# Reshaping a nanobody against a ribonuclease P protein

The starting design is a 113-residue nanobody, modelled with all three of its CDR loops against the ribonuclease P protein component from Syntrophomonadaceae. Nothing here is measured in an experiment: structures and binding effects alike are computational predictions.

Target sequence: MLNRMFRISKSKDYQHTYRNGLKIPGKYLIAYISANGMGKNRFGVVASKKVGNAVKRNKAKRRLRAIARESQGKLSQGHDIVMIARQSMVGADYNRIEKDFYTVMKKARLC

Starting nanobody: DVQLQASGGGSVQAGGSLRLSCVASQNLSDSVFMGWYRQVPGSQRERVALIHADITNYAGSVEGRFTISRDNAKNSIYLQMNNLKPEDSAVYYCRARGSRDYWGQGTQVTVSS

Modelled complex:
Amino acid sequence: MLNRMFRISKSKDYQHTYRNGLKIPGKYLIAYISANGMGKNRFGVVASKKVGNAVKRNKAKRRLRAIARESQGKLSQGHDIVMIARQSMVGADYNRIEKDFYTVMKKARLC
Amino acid sequence: DVQLQASGGGSVQAGGSLRLSCVASQNLSDSVFMGWYRQVPGSQRERVALIHADITNYAGSVEGRFTISRDNAKNSIYLQMNNLKPEDSAVYYCRARGSRDYWGQGTQVTVSS
Repeated sequence: MLNRMFRISKSKDYQHTYRNGLKIPGKYLIAYISANGMGKNRFGVVASKKVGNAVKRNKAKRRLRAIARESQGKLSQGHDIVMIARQSMVGADYNRIEKDFYTVMKKARLC
Repeated sequence: DVQLQASGGGSVQAGGSLRLSCVASQNLSDSVFMGWYRQVPGSQRERVALIHADITNYAGSVEGRFTISRDNAKNSIYLQMNNLKPEDSAVYYCRARGSRDYWGQGTQVTVSS
């Protein structure tokens, strides 16, 4: 699991990323990425009711957090990264979602 | 340690054009976000345009009139400002942000009616 210091926890920081970040859509997720001026990356995960019920949303969030945790050390630092689960993520293989994440990060030049 | 030098400001009549340049003192990582902000005295700096990985983001008030571009070989970004309005008069600042946050000194743009 992601350490709390690597999570976006404040509503204002999510709003800043939506407003002043770059939107990069993938097949299974959408990333909003902003520069945070810190020496570390921070991650936020979002699953709306479009993903499904609470069980499906919680599973989607856990999978995105796991991918983010395993990405530590593989990405350029200094970014707030909000990942929004798409409905297509439901039922998809973890490996396919992870590949999509890195495709999105490469488009953002974070790897 | 990184310095940003903005230039290209000046006075122009409404409807005119200006091109701003911002040069970084050294190569910046591909992960660094670059952009233009502007400030009228007594107000906060407002975002004008951002560029990263050929993806751009514009303030609504300038969309369609302003174009941000990047030349990595020259460590530079540009802001082409067309169809300028008096409301565009401000000091324009370039910014580079990643793990650290750098601002240029600014360049004055004045648009007369």

Numbering runs sequentially along each chain, with no antibody scheme applied.

In CDR1, the binder's Phe33 rests against target Leu22, Ile33, Ser34, Ala35 and His79, while its Ser31 makes a backbone hydrogen bond to His79. In CDR2, His52, Ala53 and Ile55 cover a patch running from target Leu22 and Ile24 to Ala108 and Arg109, and Asn57 bonds to the target's Gly21 backbone. In CDR3, Arg97 and Gly98 bond to the target backbone from Ala35 to Gly37. Framework Arg47 reaches target Asn20.

Each variant is built on the best design so far, called the reference, and compared with it.

## R97Y and S99R

Is predicted binding preserved, improved or reduced following R97Y and S99R? Reduced. Binder Arg97 had hydrogen-bonded to the backbone of target Ala35 and Asn36, while Ser99 only grazed the surface around target Gly37. The variant cannot be placed reliably on the target, so there are no new contacts to show which replacement is responsible.

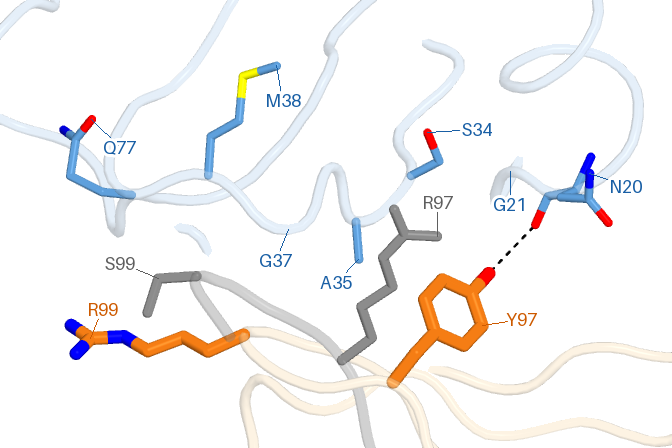
R97Y and S99R near target Asn20, Ala35 and Gly37, with old side chains gray, new ones orange and target residues blue. Here and below, any dashes link polar atoms that lie close in one sampled model; only those that persist from model to model count as bonds in the text.

## S31D, D54P and R97I

In the model, do S31D, D54P and R97I tighten or loosen the complex? They loosen it, and its arrangement becomes uncertain. Isoleucine cannot make the side-chain hydrogen bonds of binder Arg97. Binder Asp54 had no steady target contact, but proline could constrain CDR2, and Asp31 adds a charge where the binder met target His79. Any of these might contribute.

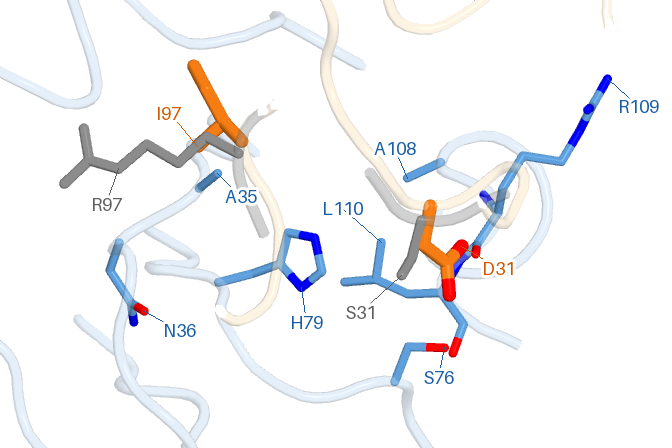
R97I and S31D with target Ala35, Asn36 and His79, the variant laid onto the earlier design's pose.

## D30S, A53V and R97Y

Does the variant with D30S, A53V and R97Y retain, exceed or fall short of the reference's predicted binding? It roughly retains it. Binder Tyr97 trades arginine's contacts with target Ala35 and Asn36 for packing and a backbone hydrogen bond at Asn20. Val53 meets target Arg109 as alanine did, and Ser30 has no steady partner.

Elsewhere, binder Tyr37 and Leu50 engage target Asn20 and Gly21, while the bond from binder Ser31 to His79 goes. Gains and losses appear to cancel, and the starting design remains the reference.

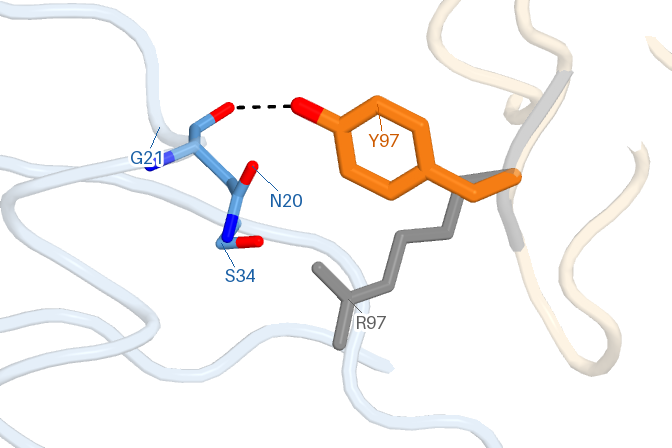
R97Y with target Asn20, Gly21 and Ser34, the old binder laid onto the new pose.

## S31H and G98D

Is the target predicted to be bound less tightly after S31H and G98D? Yes, less tightly, with no dependable pose. Binder Ser31 and Gly98 both bonded through their backbones, to target His79 and Gly37 respectively. Larger side chains could disturb such close approaches, though that is only an inference.

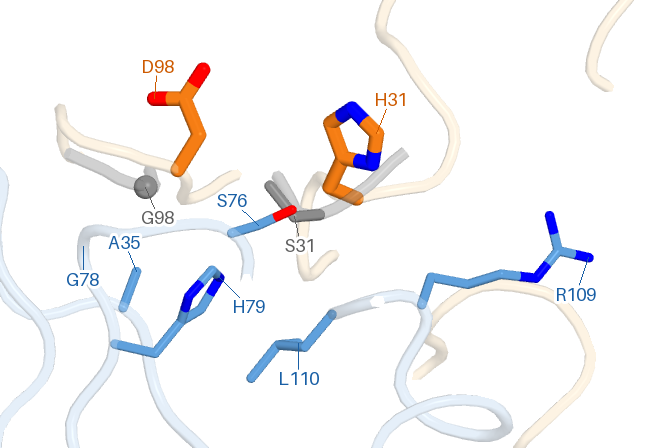
G98D and S31H with target Ala35, Gly78 and His79.

## S31T and R97W

Do S31T and R97W preserve, improve or reduce computed binding? They reduce it. Threonine is a modest change at binder position 31, whereas tryptophan puts a rigid double ring where flexible Arg97 followed the target's Ala35 and Asn36 backbone. That makes tryptophan the likelier cause, but the model offers no settled pose to check.

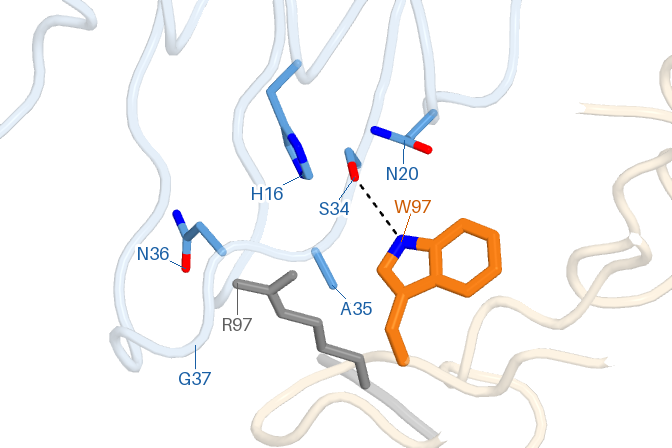
R97W with target His16, Asn20, Ala35 and Asn36.

## D30H and F33V

Do D30H and F33V tighten or loosen the modelled complex? They loosen it, leaving the binder's position unresolved. Binder Asp30 only brushed target Arg109, but Phe33 spanned the surface from target Leu22 to His79. Valine is probably too short to cover the same ground.

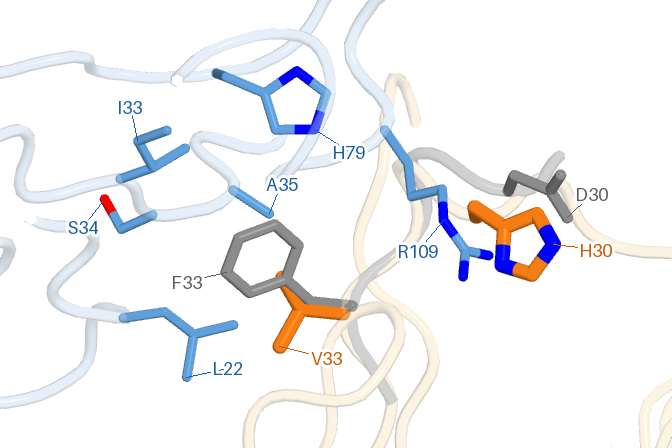
F33V and D30H with target Leu22, Ile33, His79 and Arg109, the variant laid onto the earlier design's pose.

## F33Y and R97G

With F33Y and R97G, is the reference's predicted binding retained, exceeded or missed? Exceeded, and this variant becomes the reference. Binder Tyr33 keeps all of phenylalanine's neighbors and adds a hydrogen bond to target His79, a natural use for its hydroxyl. Gly97 gives up arginine's bonds and only skims target Ala35.

The pose also shifts. Binder Tyr37 takes over from Arg47 in bonding to target Asn20, while Arg47 and Leu50 engage target Gly21. Binder Ser31 lets go of target His79, and His52 stops leaning on target Ala108. Removing arginine may allow this reseating, but the two replacements share the credit.

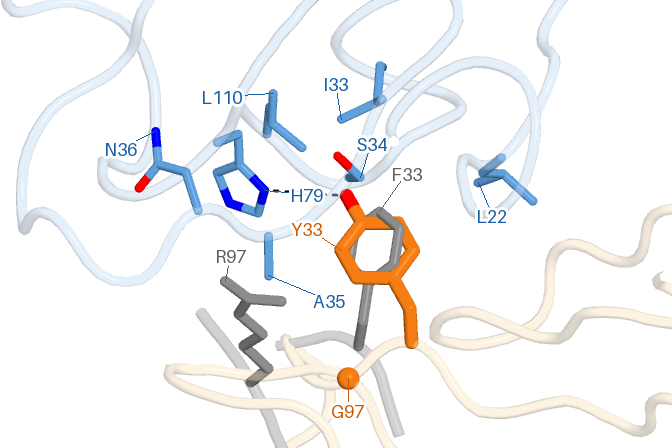
F33Y and R97G with target Leu22, Ile33, Ala35 and His79.

## L28I and Y33F

Will the target be held less tightly in the model after L28I and Y33F? Yes, much less tightly, and no clear pose emerges. Returning to phenylalanine removes the hydroxyl that can bond to target His79, this time without Arg97 to provide other anchors. Binder Leu28 had no steady target contact, although isoleucine there could alter the shape of CDR1.

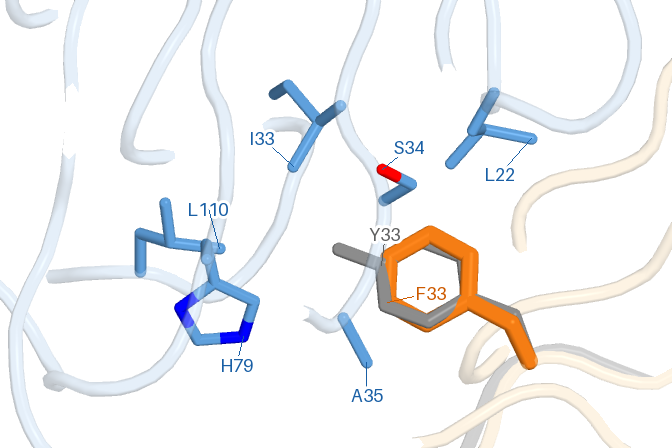
Y33F with target Leu22, Ile33, Ser34 and His79.

## S31T and N57Q

Is predicted binding preserved, improved or reduced following S31T and N57Q? Greatly improved, and both are carried forward. Binder Gln57 keeps the contact with target Leu22 and the bond to the Lys23 backbone that asparagine makes in the shifted pose, though it no longer packs against Lys23. Position 31 has no steady target contact before or after.

Farther away, binder Asp101 gains a hydrogen bond to target His16 and Arg47 gains one to the Asn20 backbone, while Leu50 leaves Gly21. Glutamine's extra length may let the binder settle differently, but the local contacts do not explain so large a gain.

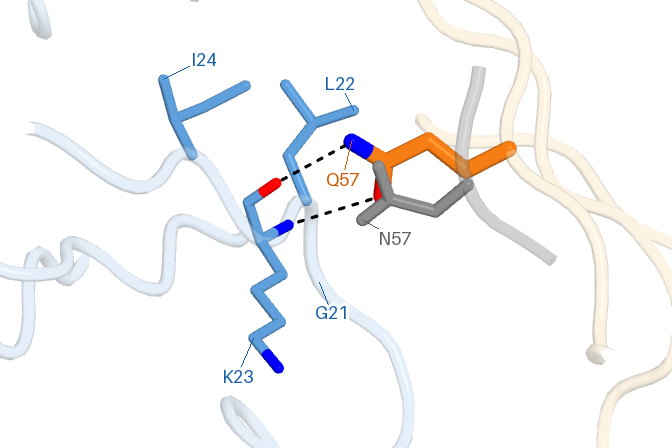
N57Q with target Gly21, Leu22, Lys23 and Ile24.

## H52F and G97H

In the model, do H52F and G97H tighten or loosen the complex? They loosen it. Binder Phe52 lies against target Leu22 as histidine did. His97 adds hydrogen bonds to target His16 and the Ala35 backbone, but binder Asp101 loses its own bond to His16, and Tyr33 loses touch with target Ile33. The new histidine may be displacing a better partner for His16.

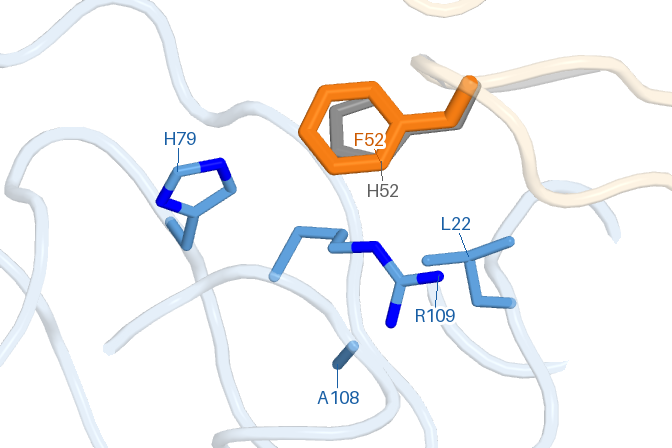
H52F with target Leu22, His79, Ala108 and Arg109.

## A53V and G97H

Does the variant with A53V and G97H retain, exceed or fall short of the reference's computed binding? It falls far short. Binder Val53 makes fuller contact with target Arg109 than alanine did, although Ile55 comes away from target Ala108. His97 again bonds to target His16 and Ala35, and again binder Asp101 loses its bond to His16. The repetition points toward G97H as the liability.

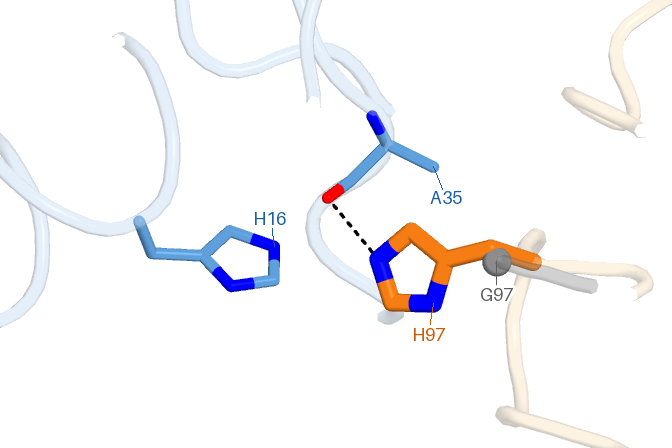
G97H with target His16 and Ala35.

## Y33W, G98R and D101E

Is the target expected to be bound less tightly after Y33W, G98R and D101E? Yes, far less tightly. Binder Trp33 still bonds to target His79 but loses Ser34. Arg98, in place of a glycine that hardly met the target, bonds to the backbone of target Gly37 and Gln77.

Glu101, however, no longer engages target His16, and binder Tyr37 loses its bond to Asn20. The new loop contacts apparently cannot make up for losing these holds on the target's helix.

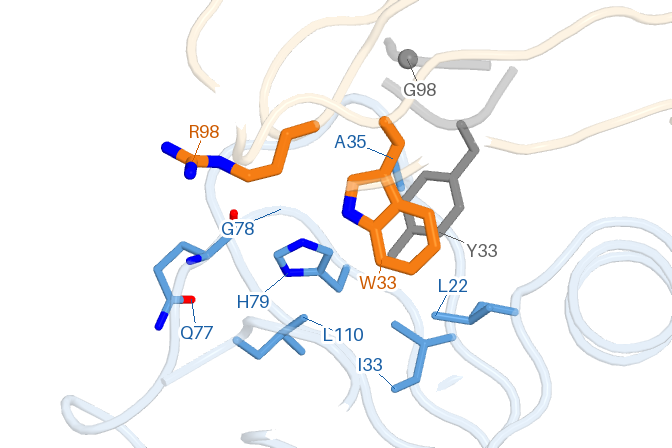
Y33W and G98R with target Leu22, Ala35, Gln77 and His79.

## V32T, H52F and A53V

Do V32T, H52F and A53V preserve, improve or reduce predicted binding? They improve it, giving a new reference. Binder Phe52 now touches target His79 as well as Leu22, and Val53 rests against Arg109, which alanine scarcely reached. Greasier side chains plausibly suit the leucine and the arginine's aliphatic stem.

Position 32 has no steady target contact with either side chain, but an indirect role is possible. H52F and A53V each appeared earlier in weaker variants alongside G97H, which adds to the suspicion of that histidine.

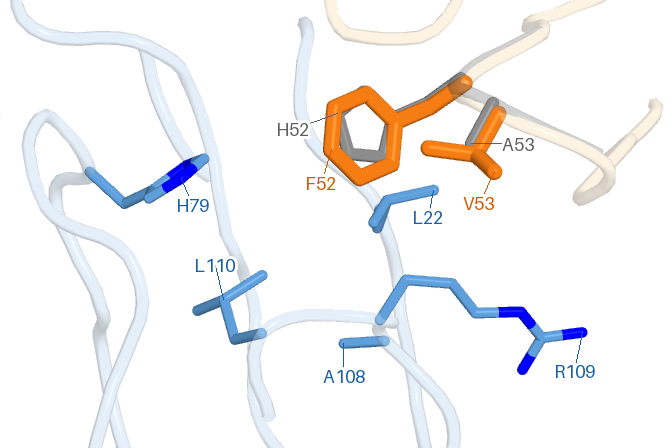
H52F and A53V with target Leu22, His79 and Arg109.

## L50M and R95F

Do L50M and R95F tighten or loosen the computed complex? They loosen it considerably. Binder Met50 still meets target Leu22, and Phe95 lies against target Asn20 as arginine did, so the contacts do not explain the drop. One possibility is that a nonpolar ring is a poor neighbor for the asparagine's amide.

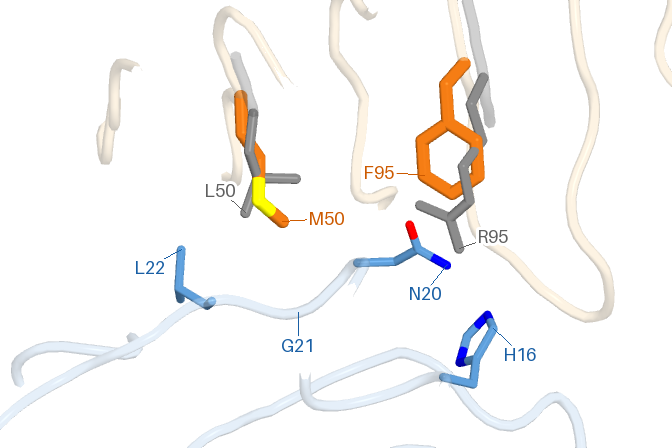
L50M and R95F with target His16, Asn20, Gly21 and Leu22.

## G98L and D101Y

With G98L and D101Y, is the reference's predicted binding retained, exceeded or missed? Missed: the variant falls short. Binder Tyr101 keeps a hydrogen bond to target His16 and adds one to the Ala35 backbone, while Leu98 remains as peripheral as glycine was. The added contacts offer no explanation. Aspartate's charge may suit His16 better, or CDR3 may need glycine's flexibility.

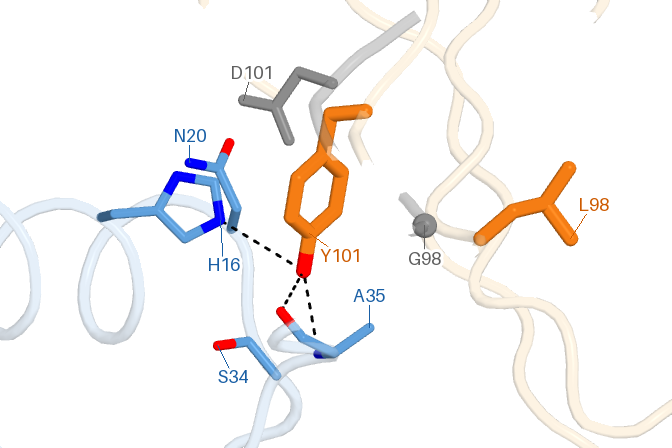
D101Y and G98L with target His16, Asn20, Ser34 and Ala35.

## L50I, F52V and I55Y

Will the modelled target be bound less tightly after L50I, F52V and I55Y? Yes, much less tightly, with no trustworthy pose. Binder Leu50, Phe52 and Ile55 all pressed against target Leu22. Changing the branching of one, shrinking another and enlarging the third probably spoils their shared fit.

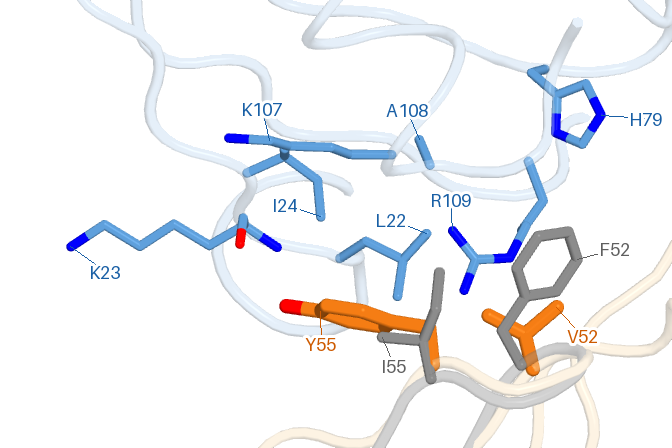
I55Y and F52V with target Leu22, His79, Ala108 and Arg109, the variant laid onto the earlier design's pose.

## What this target wants from a binder

The best design carries S31T, V32T, F33Y, H52F, A53V, N57Q and R97G. It is predicted to bind far better than the start, and its interface is modelled with confidence.

Final nanobody: DVQLQASGGGSVQAGGSLRLSCVASQNLSDTTYMGWYRQVPGSQRERVALIFVDITQYAGSVEGRFTISRDNAKNSIYLQMNNLKPEDSAVYYCRAGGSRDYWGQGTQVTVSS

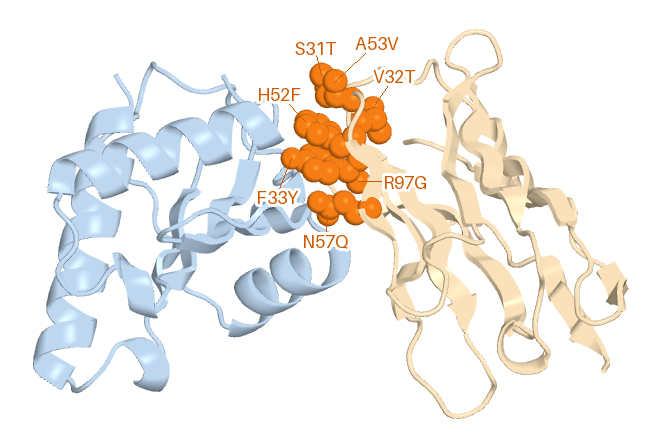
The whole final complex, with the target pale blue, the binder pale orange and side chains that differ from the start as orange spheres.

The predictions favor a close-fitting shell around target Leu22, built from binder Tyr33, Leu50, Phe52 and Ile55. Position 33 does best with an aromatic ring that can also hydrogen-bond to target His79. Beside it, binder Val53 and Ile55 give target Arg109 nonpolar company, while Asp54 forms a salt bridge with it.

Around that core, the predictions favor polar partners: binder Gln57 for the target's Lys23 backbone, Tyr37, Arg47 and Arg95 around target Asn20, and the short, acidic Asp101 for target His16. Glycines at binder positions 97 and 98 accompany the best results.

The models argue against shrinking the rings at binder positions 33 and 52, putting histidine at 97, or replacing Arg95 or Asp101, although every such replacement came with others. Extra hydrogen bonds from CDR3 repeatedly fail to improve predicted binding, so keeping the existing hold on target His16 and Asn20 looks the better choice.